The target is lipoprotein NlpI from Marine Group I, possibly a single domain of it.

Target sequence: MSIDKGKSEGGEHDYSNDDELWALVDGFDDLPEDTSFEMAINYYDNALKIKPDHPVLLYRKGGFLCDADNYEEAIKIMDKILEIDSRYVDALFLKSKILSVIGKTEESKECKDRAEKMKEVLFCNQ

Starting minibinder sequence: MIVELRYRGRRVRVVIDEERREVDIILPNEGSAYEPDADEVRFRKEDGRLYVYSPEEERWYLEGYLGFNSNTALYLIRKALERAAQ

In silico complex, binder last:
């Protein structure tokens, strides 16, 4: 029944009980299939007016920027997520994939190595 | 016990094992840190902790930080448990 064990909020950034967030995330899938990437990005920009700088919403926007081949803006969004929370490993890995696609192999490896190191810190001590 | 939910136009099954106090879910991979190229990611919630499965190593790893996939897993597990309690 209960999933709240009273840990020191060690599941950092547990947003799973934020029903407003998940309504915004799930609501995108109700848009028409012919929704352009620009309209998809606008959807999440509007969601971010409701929940400013929320990493989950930023991550979704970054994904659509990547789908639209707007790699530079996608990287900026991943960097913004990491400014808010330097432990957001998914943003590091997505940034690494984007850097690889645009041929910045050394920066991609640095991001991937940072993400792998972060995984070890976050998982092996618990 | 199995609870089926909709997520992103797909049916997602949440497997609740009351004897072991475990709840399992398999989700589409939306950029997982563990298996960035895998199609799906498997999570288990047990005793208030979330674990992710590594098929290559055949073992579970504790999720110490919640990203997008793991937040989605916890959300859907909560919805499944709420539905099962009705």
């Amino acid at each position: 029944m209960s999933i709240d064990k009273g840990k020191s909020e060690g599941g950092e950034h547990d947003y799973s009980n934020d029903d407003e967030l998940w309504a915004l995330v799930d609501g995108f899938d109700d848009l028409p299939e012919d929704t352009s990437f620009e309209m998809a990005i606008n959807y999440y920009d509007n969601a971010l007016k409701i929940k400013p700088d929320h990493p989950v919403l930023l991550y979704r926007k970054g994904g659509f920027l990547c789908d639209a081949d707007n790699y530079e803006e996608a990287i900026k969004i991943m960097d913004k997520i990491l400014e808010i929370d330097s432990r957001y490993v998914d943003a590091l890995f997505l940034k690494s994939k984007i850097l690889s696609v645009i041929g910045k192999t050394e920066e991609s490896k640095e991001c991937k190595d940072r993400a792998e190191k972060m995984k070890e810190v976050l998982f092996c001590n618990q | 016990m199995i609870v089926e939910l909709r997520y992103r136009g797909r049916r997602v099954r949440v497997v609740i094992d009351e004897e072991r106090r475990e709840v399992d879910i398999i989700l589409p991979n939306e950029g997982s840190a563990y298996e960035p190229d895998a199609d799906e990611v498997r999570f288990r919630k047990e005793d208030g902790r979330l674990y992710v499965y590594s098929p290559e190593e055949e073992r579970w790893y504790l999720e110490g930080y919640l990203g997008f996939n793991s937040n989605t897993a916890l959300y859907l597990i909560r919805k499944a448990l709420e539905r099962a309690a009705q």

All structures and binding effects described here are computed predictions, not measurements.

Step 1 introduces Tyr75Ile/Arg78Gln into the binder's helix. Tyr75 rests on target Ser16 and Trp22 and hydrogen-bonds to Asp26, while Arg78 hydrogen-bonds to target Ser16 and Asn17 and forms a salt bridge with Asp19. Computed scoring places the variant below the starting design, which remains the current lead. No reliable binding arrangement emerges, plausibly because an aromatic ring and a positive charge are removed together.

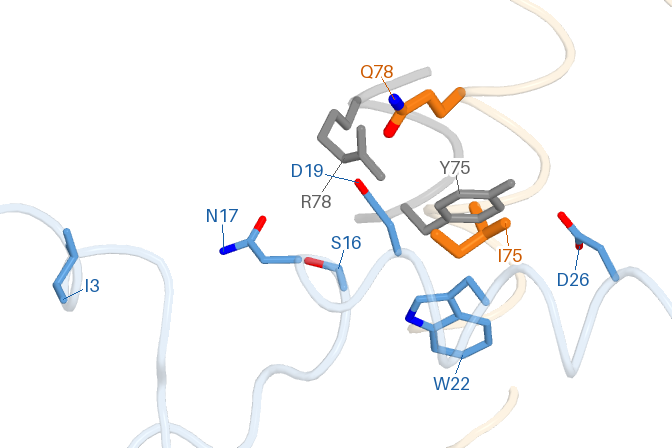
Tyr75Ile/Arg78Gln is shown with old side chains in gray, new ones in orange and target residues, including Ser16, Asn17, Asp19, Trp22 and Asp26, in blue. The close-ups each come from a single predicted structure, whose polar contacts are dashed; the text follows the consensus of the predictions, so the two can differ.

Step 2 tests Gly48Asp/Leu74Arg. Binder Gly48 lies in a loop without lasting target contact, and helical Leu74 leans on target Ser16. The modelled complex appears about as stable as the current lead, which is kept. Asp48 finds no steady partner, Arg74 only grazes target Asp14 and Ser16, and the binder shifts, shedding some contacts elsewhere. Neither position seems decisive.

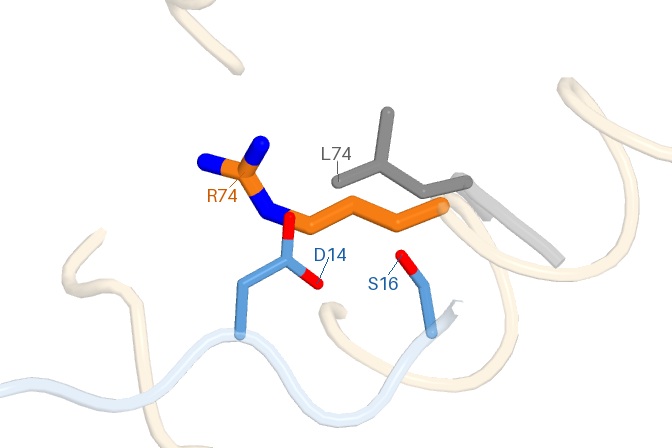
Leu74Arg is shown with target Asp14 and Ser16.

Step 3 places Tyr65Gln/Gly67Ala in the loop before the helix. Tyr65 contacts target His13, Arg87, Tyr88 and Leu122 and hydrogen-bonds to Asp85, while Gly67 skims target Tyr88 and Asp90. When the pair is introduced, predicted binding is weakened, and it is dropped. The variant cannot be placed with confidence. Loss of the ring or reduced loop flexibility could be responsible.

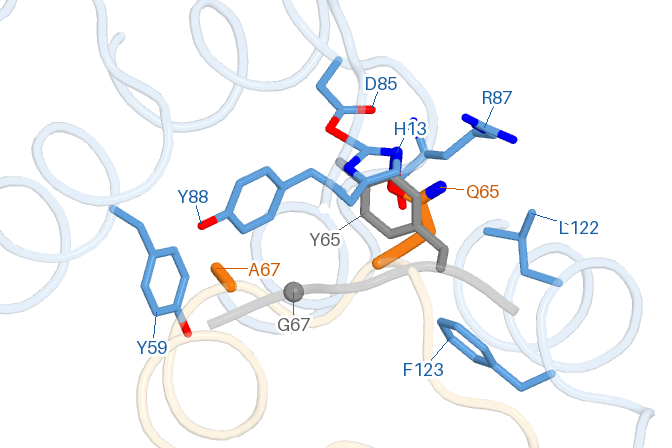
Tyr65Gln/Gly67Ala is shown with target residues including His13, Asp85, Arg87, Tyr88 and Leu122.

Step 4 makes Leu66Tyr/Asn71Met. Loop residue Leu66 touches target Asp14. Helical Asn71 hydrogen-bonds to the target backbone at His13, Tyr15 and Ser16 and lies against Tyr15 and Trp22. Scoring of the model puts it roughly level with the current lead, which stands. Tyr66 still touches target Asp14, and Met71 gives up the hydrogen bonds but extends its contacts to target Val56 and Tyr88. Added nonpolar contact may offset the lost polar bonds.

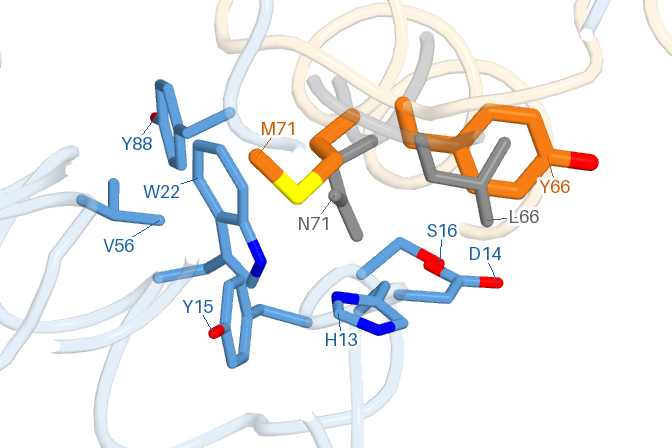
Leu66Tyr/Asn71Met is shown with target His13, Asp14, Tyr15, Ser16, Trp22, Val56 and Tyr88.

Step 5 tests Tyr7Ile/Tyr75Glu. Tyr7, in the binder's first strand, has no steady partner, whereas Tyr75 engages target Ser16, Trp22 and Asp26. Carrying both substitutions, the predicted complex appears less stable than the current lead, and they are discarded. Its geometry is uncertain. Glutamate would remove a ring from beside target Trp22 and could repel Asp26, although Ile7 may also contribute.

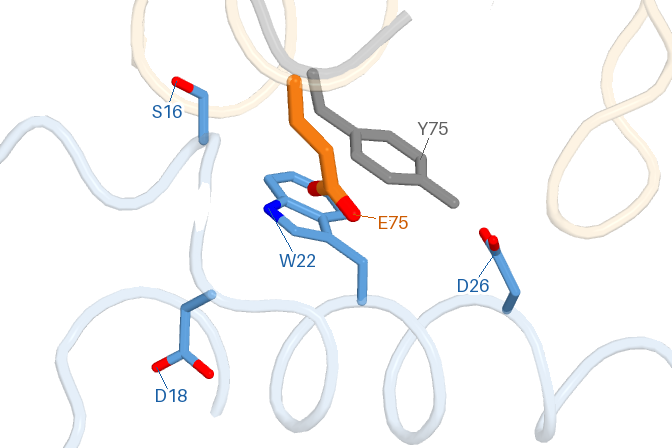
Tyr75Glu is overlaid on the earlier design's pose, with target Ser16, Asp18, Trp22 and Asp26.

Step 6 introduces Gly64Asn/Phe68Arg. Loop residue Gly64 brushes target Leu122 and Phe123. Helical Phe68 nestles against target Val56, Tyr59 and Arg60 and makes a backbone hydrogen bond to Asp90. With this pair, binding is expected to weaken, so the current lead is unchanged. No dependable arrangement is found. Arginine probably suits a partly nonpolar site poorly, especially beside the target's positive Arg60, though its effect is not isolated.

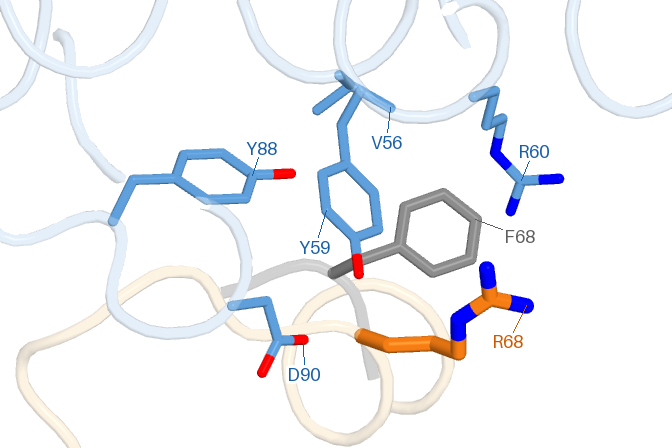
Phe68Arg is shown with target Val56, Tyr59, Arg60, Tyr88 and Asp90.

Step 7 makes Leu62Asn/Arg78Phe. Strand residue Leu62 touches target Gln126, and Arg78 links the helix to target Ser16, Asn17 and Asp19. Computed scoring ranks the variant below the current lead, and it is set aside. Its contacts cannot be assigned reliably. Phenylalanine offers neither arginine's charge nor its side-chain hydrogen bonds, a likely cost that cannot be separated from that of Asn62.

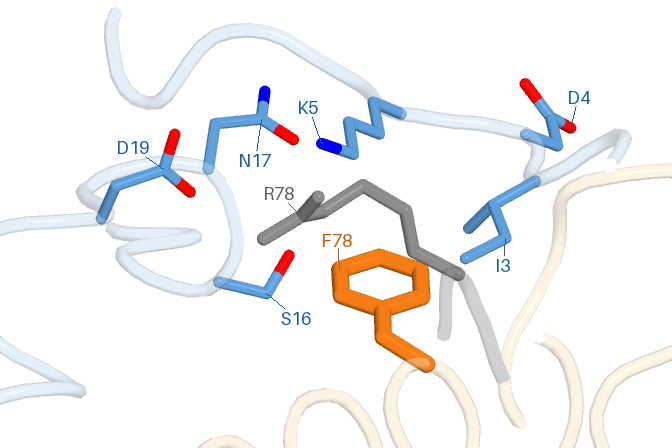
Arg78Phe is shown with target residues including Ser16, Asn17 and Asp19.

Step 8 tests Gly31His/Phe68Lys. Loop residue Gly31 makes only glancing contact with target Tyr59 and Asp90, while Phe68 covers target Val56, Tyr59 and Arg60. The modelled complex appears less stable than the current lead, which is retained. The binder again has no well-defined placement. As in step 6, a positive side chain may be a poor substitute for the ring, but histidine could also crowd the interface.

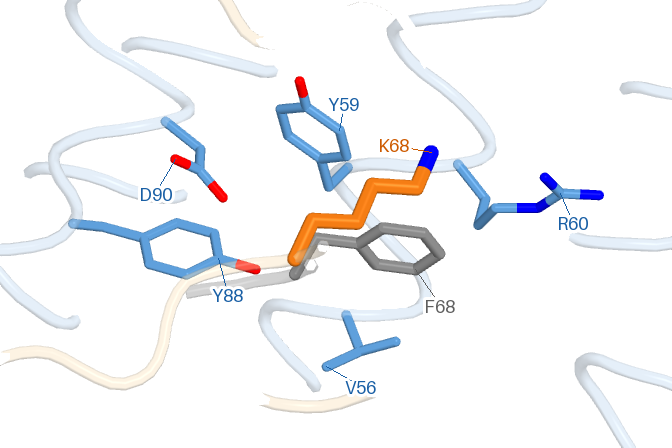
Phe68Lys is overlaid on the earlier design's pose, with target Val56, Tyr59, Arg60, Tyr88 and Asp90.

Step 9 introduces Asp47Trp/Tyr65Lys. Loop residue Asp47 has no persistent target contact, and Tyr65 lies among target His13, Asp85, Arg87, Tyr88 and Leu122. When these substitutions enter the current lead, predicted binding is weakened, and neither is kept. The bound arrangement is unresolved. Repulsion between Lys65 and target Arg87 is one possible cause, though an effect of the tryptophan is not excluded.

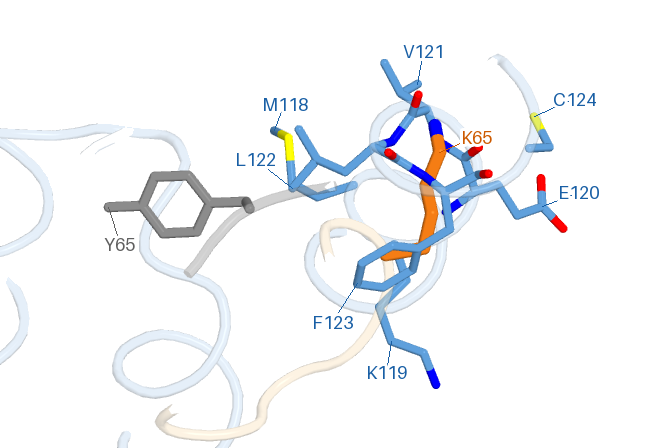
Tyr65Lys is overlaid on the earlier design's pose, with target Met118 through Cys124.

Step 10 makes Gly64Gln alone, at the loop glycine that skims target Leu122 and Phe123. Scoring of the prediction places it above the current lead, which it replaces. Gln64 settles against target Leu122 and the binder shifts. Binder Tyr7, Arg59 and Tyr65 gain contacts with target Asp26, Phe123 and Met118, respectively, while binder Glu63 leaves target Phe123 and Tyr65 leaves target His13. The benefit may come from the new side chain or from the repositioning.

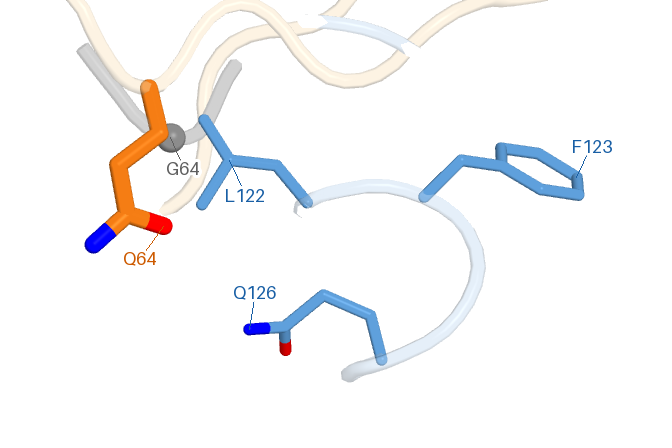
Gly64Gln is shown with target Leu122, Phe123 and Gln126.

Step 11 tests Arg78His, replacing the helical arginine bonded to target Ser16, Asn17 and Asp19. Carrying histidine, the computed complex appears less stable than the current lead, so arginine stays. His78 still touches target Ser16 and Asn17 but forms neither the hydrogen bonds nor the salt bridge. Binder Lys79 pairs with target Asp19 instead, apparently without making up the loss. This suggests that arginine's reach and charge matter here.

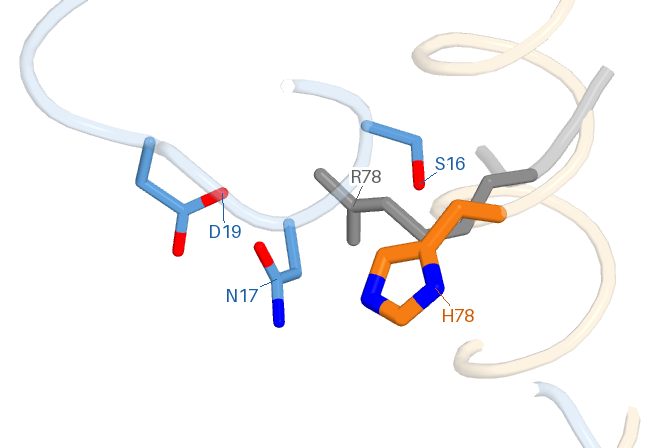
Arg78His is shown with target Ser16, Asn17 and Asp19.

Step 12 introduces Tyr65Asn/Asn69Phe. Tyr65 now hydrogen-bonds to target Arg87 and contacts Met118 and Leu122, while helical Asn69 makes a backbone hydrogen bond to target Asp90. With the pair in place, predicted binding is improved, and the variant becomes the current lead. Asn65 retains only the interactions with target Arg87. Phe69 keeps the backbone bond and also lies against target Tyr59 and Asp90. The new aromatic contact may outweigh what position 65 gives up, but neither substitution is tested alone.

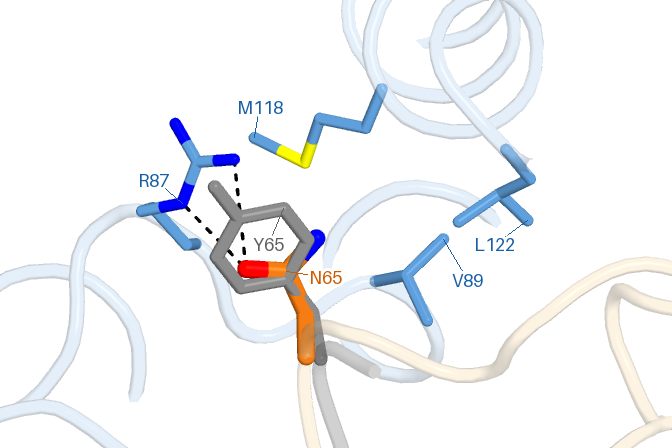
Tyr65Asn is shown with target Arg87, Val89, Met118 and Leu122.

Step 13 makes Asn65Tyr/Thr72Glu. Asn65 hydrogen-bonds to target Arg87, and helical Thr72 scarcely reaches target Trp22. Computed scoring places the variant far above the current lead, and both substitutions are carried forward. The restored Tyr65 rests on target Arg87 without the hydrogen bond, and Glu72 lies against target Trp22. Binder Tyr7 and Arg8 also gain contacts at target Asp26 and Asp29, while some other contacts lapse. Both larger side chains may fill the interface better, and their shares of the gain are unknown.

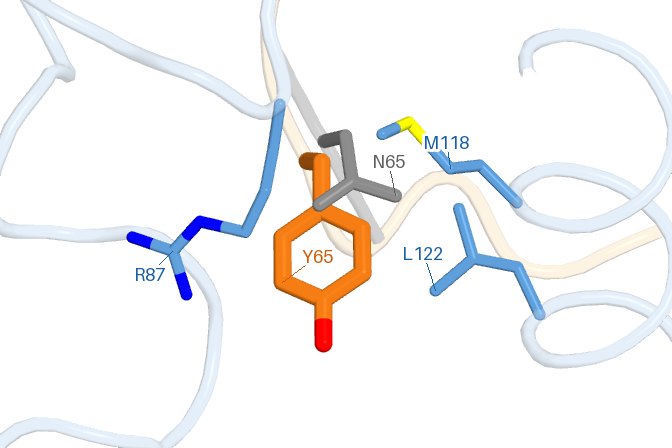
Asn65Tyr is shown with target Arg87, Met118 and Leu122.

Step 14 tests Leu66Tyr alone, at the loop leucine touching target Asp14. The modelled complex appears far less stable than the current lead, and leucine is kept. Tyr66 additionally reaches target Gly10 and Gly11, but the binder shifts, and its Tyr7 and Arg8 lose contacts with target Asp26 and Asp29. The same substitution makes little difference alongside Asn71Met in step 4, so the cost of the larger ring probably depends on the surrounding interface.

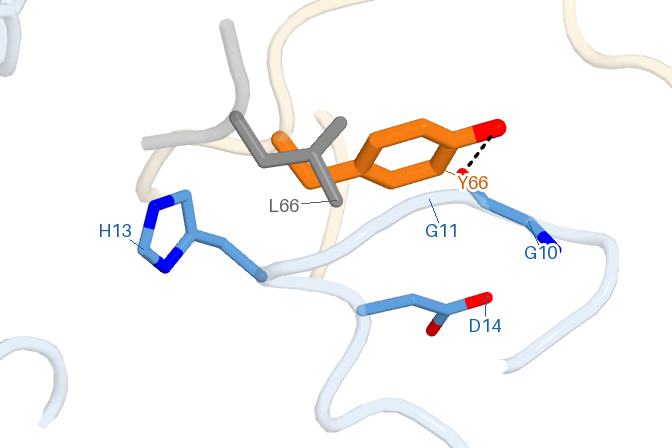
Leu66Tyr is shown with target Gly10, Gly11, His13 and Asp14.

Step 15 introduces Glu72Ala, shortening the helical side chain that lies against target Trp22. When alanine enters the current lead, predicted binding is greatly weakened, so glutamate stays. Ala72 still touches target Trp22, but binder Tyr7 and Arg8 lose their interactions with target Asp26, and Arg8 loses its salt bridge to target Asp29. Direct contacts do not explain so large a drop. Glutamate may help to organize the neighboring interactions.

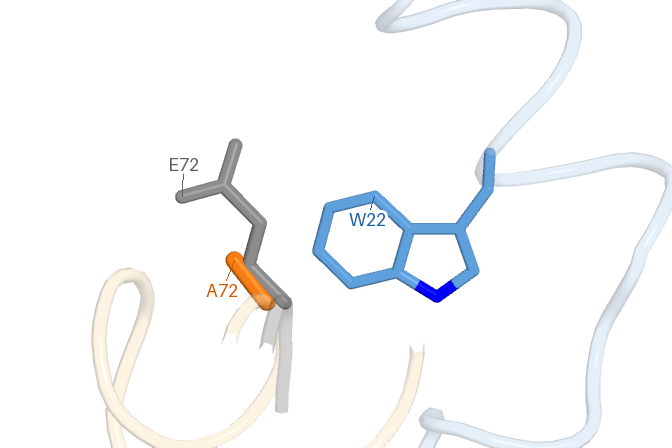
Glu72Ala is shown with target Trp22.

Step 16 makes Gln64His/Phe68Leu. Gln64 now only grazes target Glu9, while Phe68 contacts target Trp22, Val56, Tyr59 and Arg60, with backbone hydrogen bonds to Tyr88 and Asp90. Scoring of the model puts it below the current lead, which stands. His64 meets target Leu122 and Leu68 keeps the ring's partners, but binder Phe69 loses its backbone bond to target Asp90. Binder Glu30 and Glu72 gain salt bridges to target Arg60. These mixed changes do not clearly explain the decline.

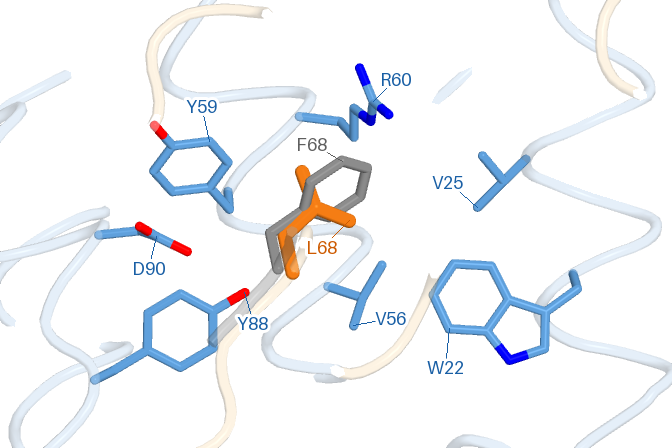
Phe68Leu is shown with target Trp22, Val25, Val56, Tyr59, Arg60, Tyr88 and Asp90.

Step 17 tests Leu62Phe/Gln64Leu. Strand residue Leu62 and loop residue Gln64 make faint contact with target Leu122 and Glu9, respectively. Carrying the pair, the predicted complex appears far less stable than the current lead, and it is discarded. Phe62 reaches target Cys124, while Leu64 rests on target Leu122 and forms main-chain hydrogen bonds with Glu12 and Leu122. The binder shifts, and its Tyr34 leaves target Lys119. The added nonpolar bulk may draw it into a less favorable position despite the new contacts.

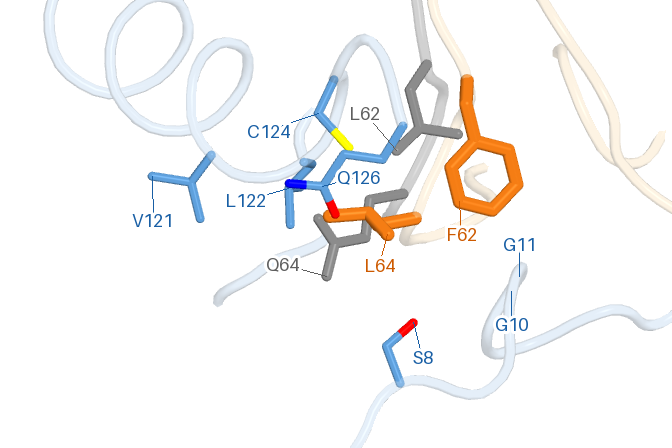
Leu62Phe/Gln64Leu is shown with target residues including Gly10, Gly11, Leu122, Cys124 and Gln126.

The best design is that of step 13. It differs from the start by Gly64Gln/Asn69Phe/Thr72Glu, ranks far above it and has a confidently predicted interface.

Final sequence: MIVELRYRGRRVRVVIDEERREVDIILPNEGSAYEPDADEVRFRKEDGRLYVYSPEEERWYLEQYLGFFSNEALYLIRKALERAAQ

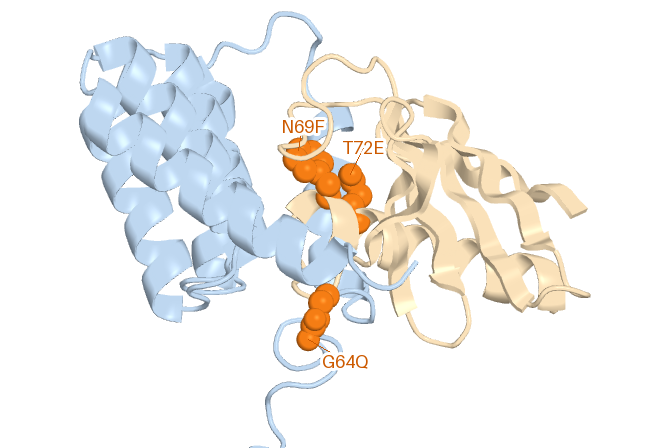
The final complex is shown with the target in pale blue, the binder in pale orange and side chains that differ from the start as orange spheres.

The predictions favor a binder whose helix carries the interface. Aromatic side chains suit three of its positions: Phe68 against target Trp22, Val56, Tyr59 and Arg60, Phe69 against target Tyr59 and Asp90, and Tyr75 against target Ser16 and Trp22, although this evidence comes from paired substitutions. Single substitutions support glutamate over alanine at 72, beside target Trp22, and a long, positive arginine at 78, facing target Ser16, Asn17 and Asp19. Binder Asn71 bonds to the target backbone, though methionine is tolerated in one pairing. Outside the helix, the predictions favor glutamine over glycine at 64 and leucine at 66, with binder Tyr7 and Arg8 held against target Asp26 and Asp29. Position 65 meets target Arg87 as either tyrosine or asparagine, with tyrosine in the best design.

The predictions disfavor variants with a positive charge at binder position 65 or 68, without the ring at 75 or the arginine at 78, or with Leu62Phe/Gln64Leu. Tyrosine at 66 is also costly in the final interface, where extra local contact comes with a shift of the binder and lost interactions elsewhere.